The target was a Cro/CI family transcriptional regulator from prophage MuSo1 of Gammaproteobacteria.

Here is its sequence: MDTLSDRLDELRGNLSYKALAELAGMSESGMRKYFPPFNSLPTIDKALRIARVFNVNLEWLATGQGPKHPEIDAELMARRDEFDEEYALIDGYHITVSAGHGAFNDDHEVKRKLAFRRKWLTFRKLTPDNLVVVFAKGDSMEPTIHSGDSILVDISKNQIEDGSIFVLRLGEELYAKRLQKNFDGGITIISDNRDDYPLQVVPASQLDSLAVIGKVVWAGHDFF

And here is the starting nanobody: QVQLQESGGGLVQPGGSLRLSCAASGRTEGIDAMSWFRQAPGKEREFVAVALSIFGKTFYADSVQGRFTVSRDDAKNTVYLQMNSLKPEDTAVYYCAISFTNWDEDSYQYWGQGTQVTVSS

Structure prediction before any mutation:
Amino acid sequence: MDTLSDRLDELRGNLSYKALAELAGMSESGMRKYFPPFNSLPTIDKALRIARVFNVNLEWLATGQGPKHPEIDAELMARRDEFDEEYALIDGYHITVSAGHGAFNDDHEVKRKLAFRRKWLTFRKLTPDNLVVVFAKGDSMEPTIHSGDSILVDISKNQIEDGSIFVLRLGEELYAKRLQKNFDGGITIISDNRDDYPLQVVPASQLDSLAVIGKVVWAGHDFF
Amino acid sequence: QVQLQESGGGLVQPGGSLRLSCAASGRTEGIDAMSWFRQAPGKEREFVAVALSIFGKTFYADSVQGRFTVSRDDAKNTVYLQMNSLKPEDTAVYYCAISFTNWDEDSYQYWGQGTQVTVSS
């Protein structure tokens, strides 16, 4: 890219001259003159308007010298890289998992991220890409899981493990429950709040309808 | 009452690329998993990749990790498999499959007829 007009034409890409002129506060005919084959040089004020539309440095636009984009703080980038080496960020979804009767929010919007040390994840044989965070609602898994708890779920674990807690899907709703394999091949669904939530037995003939989302591997509880 | 229509298979040289498509039609509400499997001559059918509805997660067989990318377009009920850096070992009939419950291999209710992918010099 040898000229200002060449750099402008690359920046413009598929954007029309009219659309660019509107963004920069100029006429279409005036804007078109700065591009091949006309190659007129804009005044400094006009070049600055165009540079701002594309978020590029004026010196680069005018001369091709220096960085194309405004400088990113190198110290901030280095601190981010150090954090990413030590911690994995796990997506937390605005989805509630019922520990009783719960609601399912189907917008699937990422609400927040939780950081876990990569050393801890490696020690537990957990792969960050297989993990999600969801939020408990209700009291059926008390005292193990409380309403409002953050729950770390390994969605690669889709086969039942004896005595472990799983997130299950029933229709549009997700539930956290402890599962126990029975001697006859069926499954007992256990709410840890046994006084208020009776055991449920799923016979072996109905196991194909049990939608297993993933295994609960960690819970975080706030004491506020 | 779901029909699956695969496309995009063919002959390609080693190192080449192909993109497979599979469109689901009929009663498609609630599809949880849209997946690709493959079967090479004389071998058992094997899992290749899955795109899950919930959380937007994808999983891959170890043999294709980093080379293949699965994606889905829920508006079109279509799953795609972008296959890059193809090797002769990738030669197989590729099958599209869907599940409404989970992605355990025994849970897939509907399968396509398959599309041939051949990687040969």

All the structures and binding effects here are model predictions, and experiments might show something different.

## Trial 1: Position 52

We begin in the binder's CDR2 loop with leucine 52 to tryptophan, numbering sequentially along the chain. The starting design had no reliable placement on the target, so Leu52 had no known partners.

The predicted effect was negative, and the starting sequence remained the working design. The variant could not be placed reliably either, leaving no contacts to explain the result.

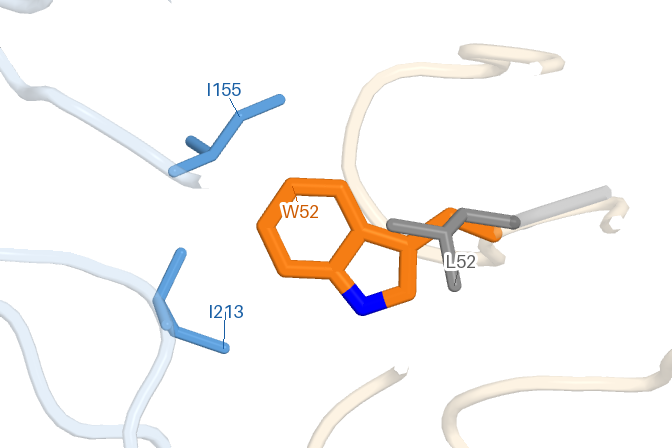
Leucine 52 to tryptophan, with the old side chain gray, the new one orange, and target Ile155 and Ile213 blue. Each close-up shows one of several predicted models, with close polar atoms joined by dashes; the discussion ignores those that don't recur across predictions.

## Trial 2: Position 102

Over in CDR3, the change was asparagine 102 to histidine. What Asn102 touched was likewise uncertain.

This variant was inferior by the score, so asparagine stayed. With the binder's position still unsettled, we cannot say why.

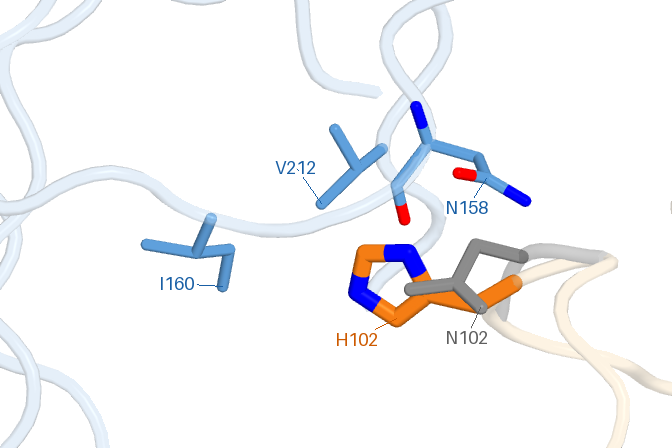
Asparagine 102 to histidine near target Asn158, Ile160 and Val212, with the old binder laid onto the new pose.

## Trial 3: Position 54

Back in CDR2 came isoleucine 54 to leucine, again at a residue with no dependable contacts.

The variant was more likely to bind, by the model, and became the working design. The complex now had a credible arrangement, with Leu54 against target Phe104 and Ile213. Both side chains are hydrophobic and equal in size, but leucine branches farther from the backbone, which may have let the loop fit this surface more comfortably.

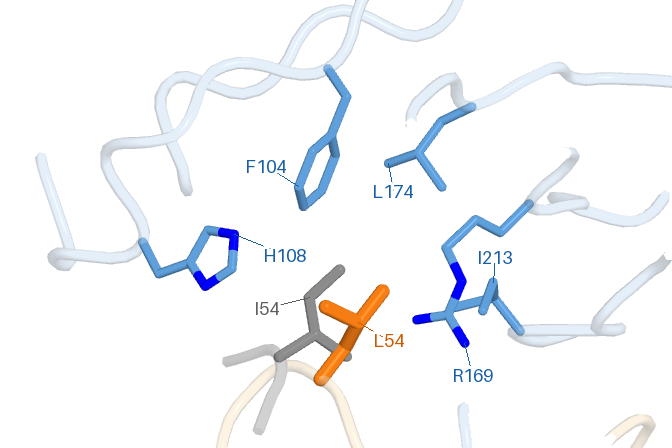
Isoleucine 54 to leucine, shown with target Phe104, Leu174 and Ile213.

## Trial 4: Position 103

Now consider tryptophan 103 to tyrosine. In the working design, this CDR3 tryptophan lay against target Ser156 and Asn158.

The modelled interface deteriorated sharply, and the change was dropped. The binder no longer had a well-defined position. Tyrosine is also aromatic, but its single ring probably could not cover the surface that tryptophan's fused rings had covered.

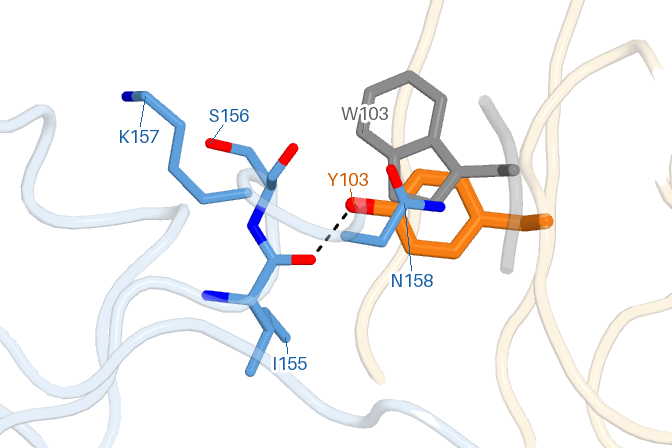
Tryptophan 103 to tyrosine beside target Ile155, Ser156, Lys157 and Asn158.

## Trial 5: Position 100

In the same loop, Phe100 rested against target Asp208. The change was phenylalanine 100 to leucine.

This design was expected to be a much weaker binder, and it was set aside. The model could not place it with confidence. Leucine preserved the hydrophobic character, so the missing ingredient may have been the ring's reach or flat shape.

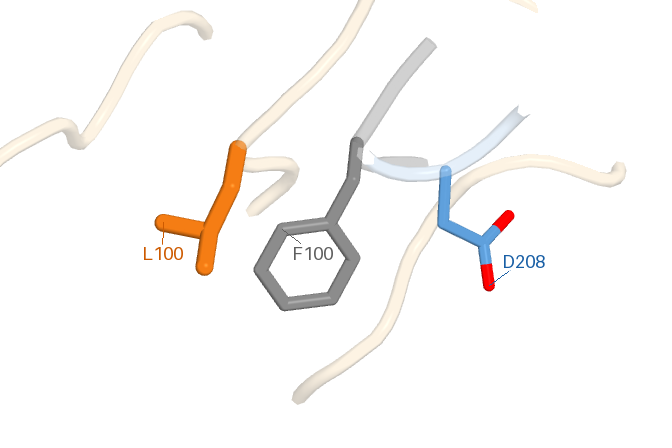
Phenylalanine 100 to leucine, with target Asp208.

## Trial 6: Position 53

In CDR2, Ser53 made a hydrogen bond to target Arg169. Here the change was serine 53 to glutamate.

The predicted effect was about neutral, and serine was retained. Glu53 did form a salt bridge with Arg169. Why no benefit? Charged groups give up favorable interactions with water when they pair, and that cost may have offset the attraction.

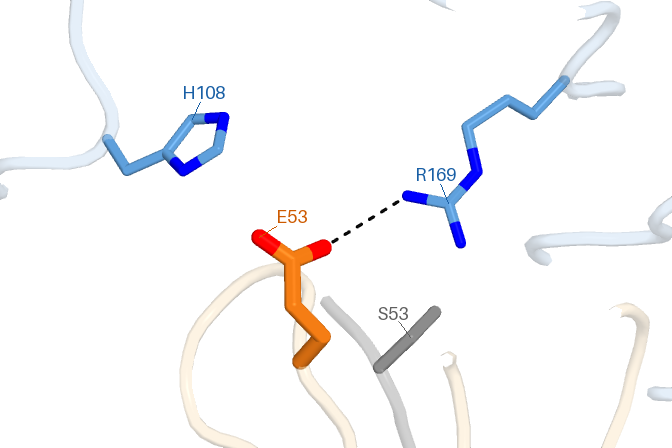
Serine 53 to glutamate, with target His108 and Arg169.

## Trial 7: Position 57

Next came lysine 57 to leucine. This CDR2 lysine hydrogen-bonded to the backbone of target Asp129 and leaned on target Ile155.

By the model, the variant was far less likely to bind, so lysine stayed. No trustworthy arrangement emerged. Lysine offers a long hydrocarbon stem with a charged tip, and leucine, shorter and unable to donate a side-chain hydrogen bond, probably could not do both jobs.

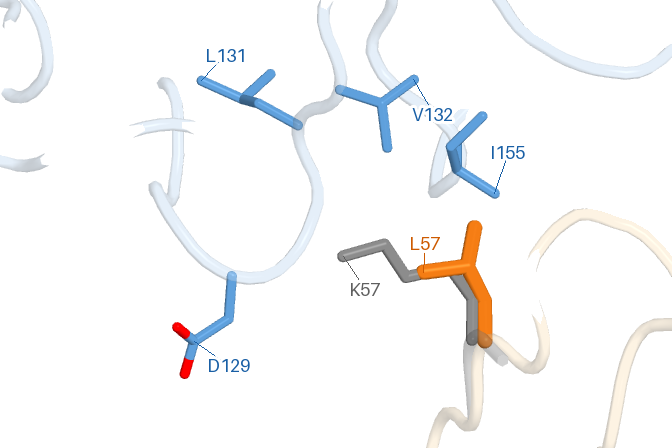
Lysine 57 to leucine near target Asp129 and Ile155, with the variant laid onto the earlier design's pose.

## Trial 8: Position 59

A little farther along CDR2, Phe59 touched target Asn130, Ile155 and Ser156. This trial changed phenylalanine 59 to serine.

The predicted effect was strongly negative, and the working design stood. The variant's placement became uncertain. A small polar side chain presumably left bare the patch that the ring had covered, including hydrophobic Ile155.

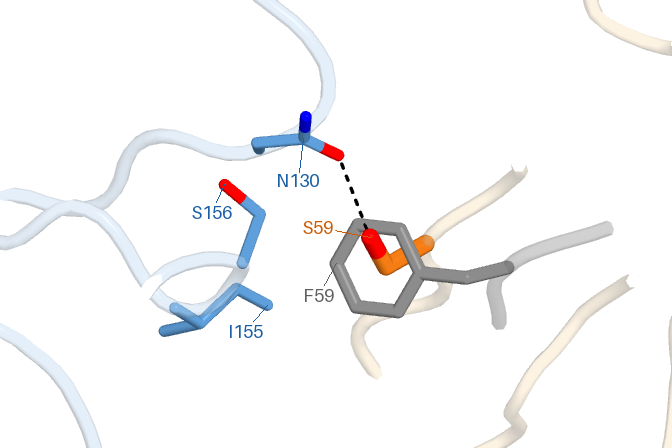
Phenylalanine 59 to serine, with target Asn130, Ile155 and Ser156.

## Trial 9: Position 53

We return to the binder serine that hydrogen-bonded to target Arg169, this time with serine 53 to glutamine.

The variant was roughly equal by the score and was not adopted. Gln53 also hydrogen-bonded to Arg169. Serine, glutamate and glutamine thus fared alike, suggesting that this position tolerated polar partners of differing length and charge.

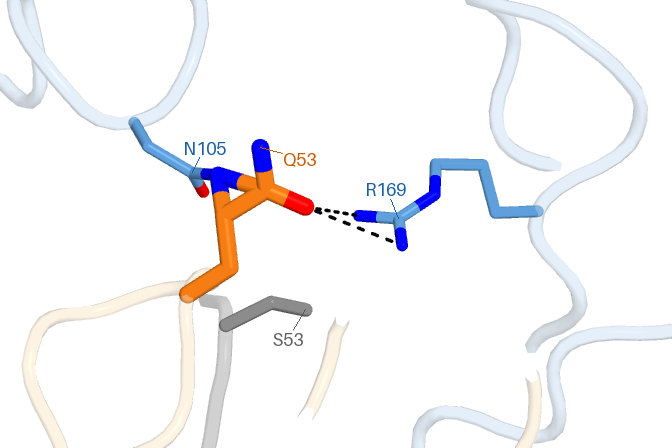
Serine 53 to glutamine, with target Asn105 and Arg169.

## Trial 10: Position 103

The binder's Trp103 still sat against target Ser156 and Asn158. The change now was tryptophan 103 to serine.

The result was far inferior by the score, and tryptophan remained. As with tyrosine, there was no convincing placement. Neither a smaller ring nor a small polar group had substituted, which pointed to a need for tryptophan's broad surface.

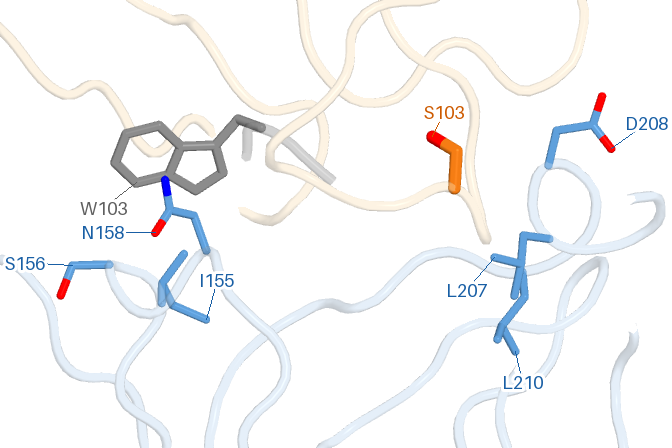
Tryptophan 103 to serine near target Ser156, Asn158 and Leu207, with the variant laid onto the earlier design's pose.

## Trial 11: Position 55

Now take phenylalanine 55 to leucine. This CDR2 ring nestled among target Tyr93, Ile95, Val132, Val134 and Ile155.

The variant was expected to be a far weaker binder and was discarded. Its position on the target could not be resolved. Leucine suits such nonpolar neighbors chemically, but it may have been too small, or too differently shaped, to fill the space between them.

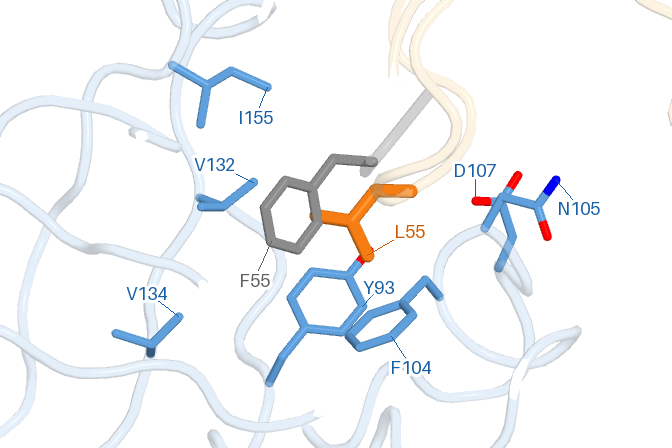
Phenylalanine 55 to leucine, with target Tyr93, Val132, Val134 and Ile155.

## Trial 12: Position 102

In the working design, Asn102 of CDR3 hydrogen-bonded to the backbone of target Asn158. The change was asparagine 102 to proline.

The modelled interface deteriorated greatly, so asparagine was kept. The binder lost its defined placement. Proline cannot make that hydrogen bond, and it also constrains the backbone. Histidine had fared poorly in the starting design too, so asparagine's compact amide may have been a particularly good fit.

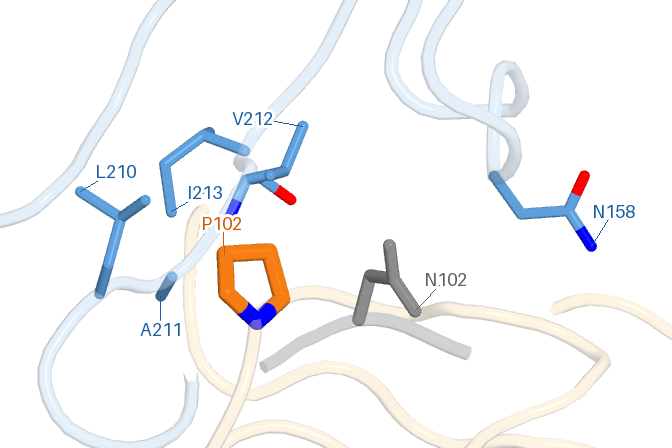
Asparagine 102 to proline near target Asn158 and Val212, with the variant laid onto the earlier design's pose.

## Trial 13: Position 100

Back at the CDR3 ring that rested on target Asp208, the change was phenylalanine 100 to tyrosine.

The predicted effect was positive, and Tyr100 joined Leu54 in the working design. The new ring still lay against Asp208, while Arg27, in the binder's CDR1, gained a hydrogen bond to that aspartate's backbone. Tyrosine preserved the ring that leucine had removed. Its hydroxyl showed no hydrogen bond to the target, so the benefit may have come indirectly, through a small adjustment of the loops.

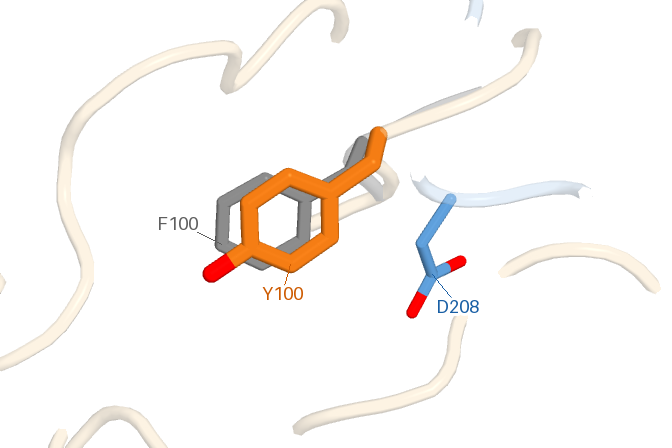
Phenylalanine 100 to tyrosine, with target Asp208.

## Trial 14: Position 32

Turning to CDR1, we have aspartate 32 to histidine. Asp32 was in contact with target Ala211.

The modelled interface improved greatly, and the change was carried forward. His32 touched both Ala211 and Ile213 of the target and hydrogen-bonded to the backbone of Val212 between them. In CDR3, Thr101 also gained packing against target Leu207, and Asn102 against target Asn158.

Histidine probably suited this strand because its ring could cover nonpolar side chains while a ring nitrogen engaged the backbone. Removing a negative charge from beside those side chains may have helped as well.

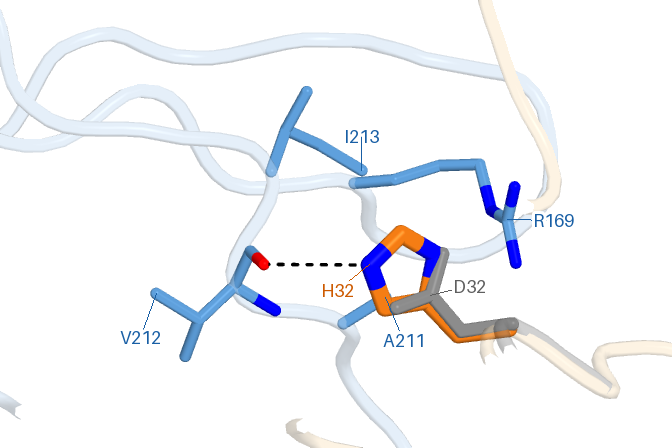
Aspartate 32 to histidine, with target Arg169, Ala211, Val212 and Ile213.

## Trial 15: Position 104

The binder's Asp104, in CDR3, lay against target Asn158 and Gln159. This trial changed aspartate 104 to serine.

The variant was about as likely to bind, by the model, and the working design kept aspartate. Ser104 still touched Asn158 but no longer reached Gln159. Apparently neither that contact nor the negative charge contributed much.

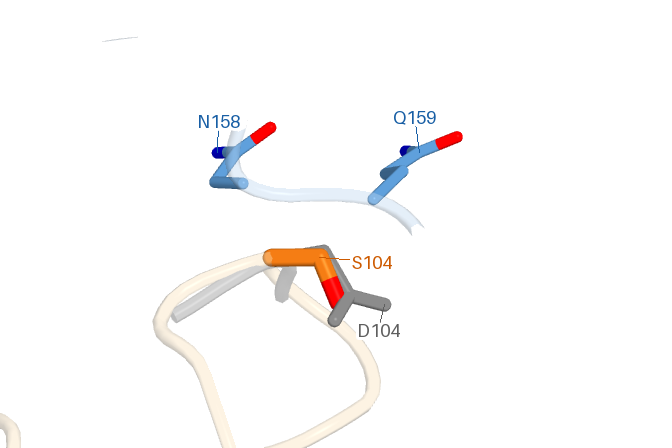
Aspartate 104 to serine, with target Asn158 and Gln159.

## Trial 16: Position 54

By this point the binder's Leu54 sat against target Leu174 and Ile213. The change was leucine 54 to tyrosine.

By the score, the two designs were about level, and leucine stayed. Tyr54 kept both contacts and also reached target Arg169, but the binder's Ser53 lost its hydrogen bond to that arginine. The gain and the loss may have cancelled. Like leucine, and unlike isoleucine, tyrosine has no branch next to the backbone, which could explain why it fitted.

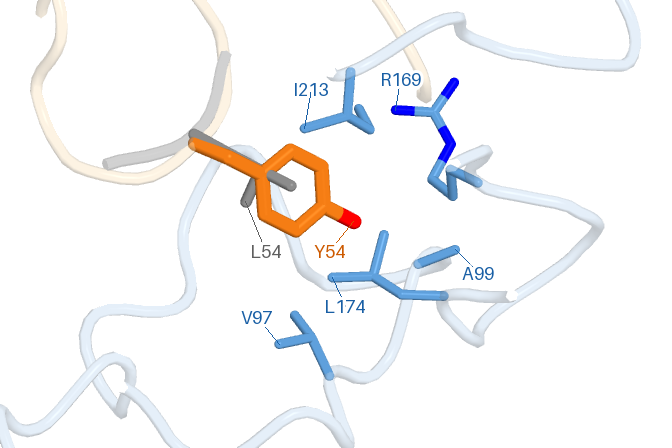
Leucine 54 to tyrosine, with target Arg169, Leu174 and Ile213.

## Trial 17: Position 55

Next door, the change was phenylalanine 55 to asparagine. The ring was still surrounded by target Tyr93, Ile95, Val132, Val134 and Ile155.

This variant was expected to be a weaker binder, and phenylalanine was retained. Asn55 hydrogen-bonded to Tyr93 but gave up the ring's packing. Other binder residues shifted too: Leu54 traded target Leu174 for Ile155, Lys57 left Ile155 to touch and hydrogen-bond with target Asn130, and His32 lost contact with target Ile213.

The new polar contacts probably could not make up for an underfilled hydrophobic patch. The setback was smaller than with leucine, but the working design had changed in between, so the two substitutes cannot be ranked directly.

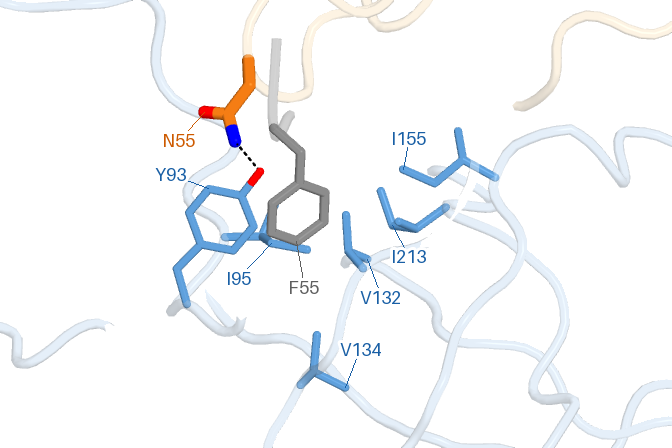
Phenylalanine 55 to asparagine, with target Tyr93, Ile95, Val132, Val134 and Ile155.

## What the predictions favored

The best design carried three changes: isoleucine 54 to leucine, phenylalanine 100 to tyrosine and aspartate 32 to histidine. It had a confidently modelled interface and was expected to be a much stronger binder than the starting nanobody.

Here is its sequence: QVQLQESGGGLVQPGGSLRLSCAASGRTEGIHAMSWFRQAPGKEREFVAVALSLFGKTFYADSVQGRFTVSRDDAKNTVYLQMNSLKPEDTAVYYCAISYTNWDEDSYQYWGQGTQVTVSS

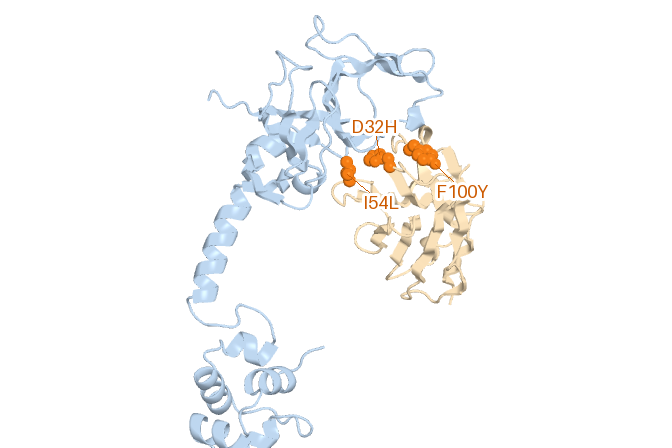
The whole final complex, with the target pale blue, the binder pale orange and the side chains that differ from the start as orange spheres.

So what did this target want? In CDR2, the predictions favored phenylalanine at 55 for the hydrophobic patch around target Val132 and Val134, and another at 59 against target Ile155. They preferred lysine at 57, reaching the backbone of target Asp129, and leucine over isoleucine at 54, where tyrosine did about as well as leucine.

In CDR1, they favored histidine at 32, combining packing and a backbone hydrogen bond along the target strand from Ala211 to Ile213. The binder's Arg27 formed a salt bridge with target Asp208, and its CDR3 residue Thr101 paired backbone to backbone with target Val212, though neither position was varied.

Elsewhere in CDR3, they favored an aromatic ring at 100, preferably tyrosine, against target Asp208, with asparagine at 102 and tryptophan at 103 engaging target Asn158. Binder positions 53 and 104 accepted the polar alternatives tried, and even a new salt bridge at 53 brought no clear gain.

What the predictions argued against was shrinking the aromatic side chains at 55, 59, 100 and 103, or replacing Lys57 and Asn102, whose side chains hydrogen-bonded to the target's backbone.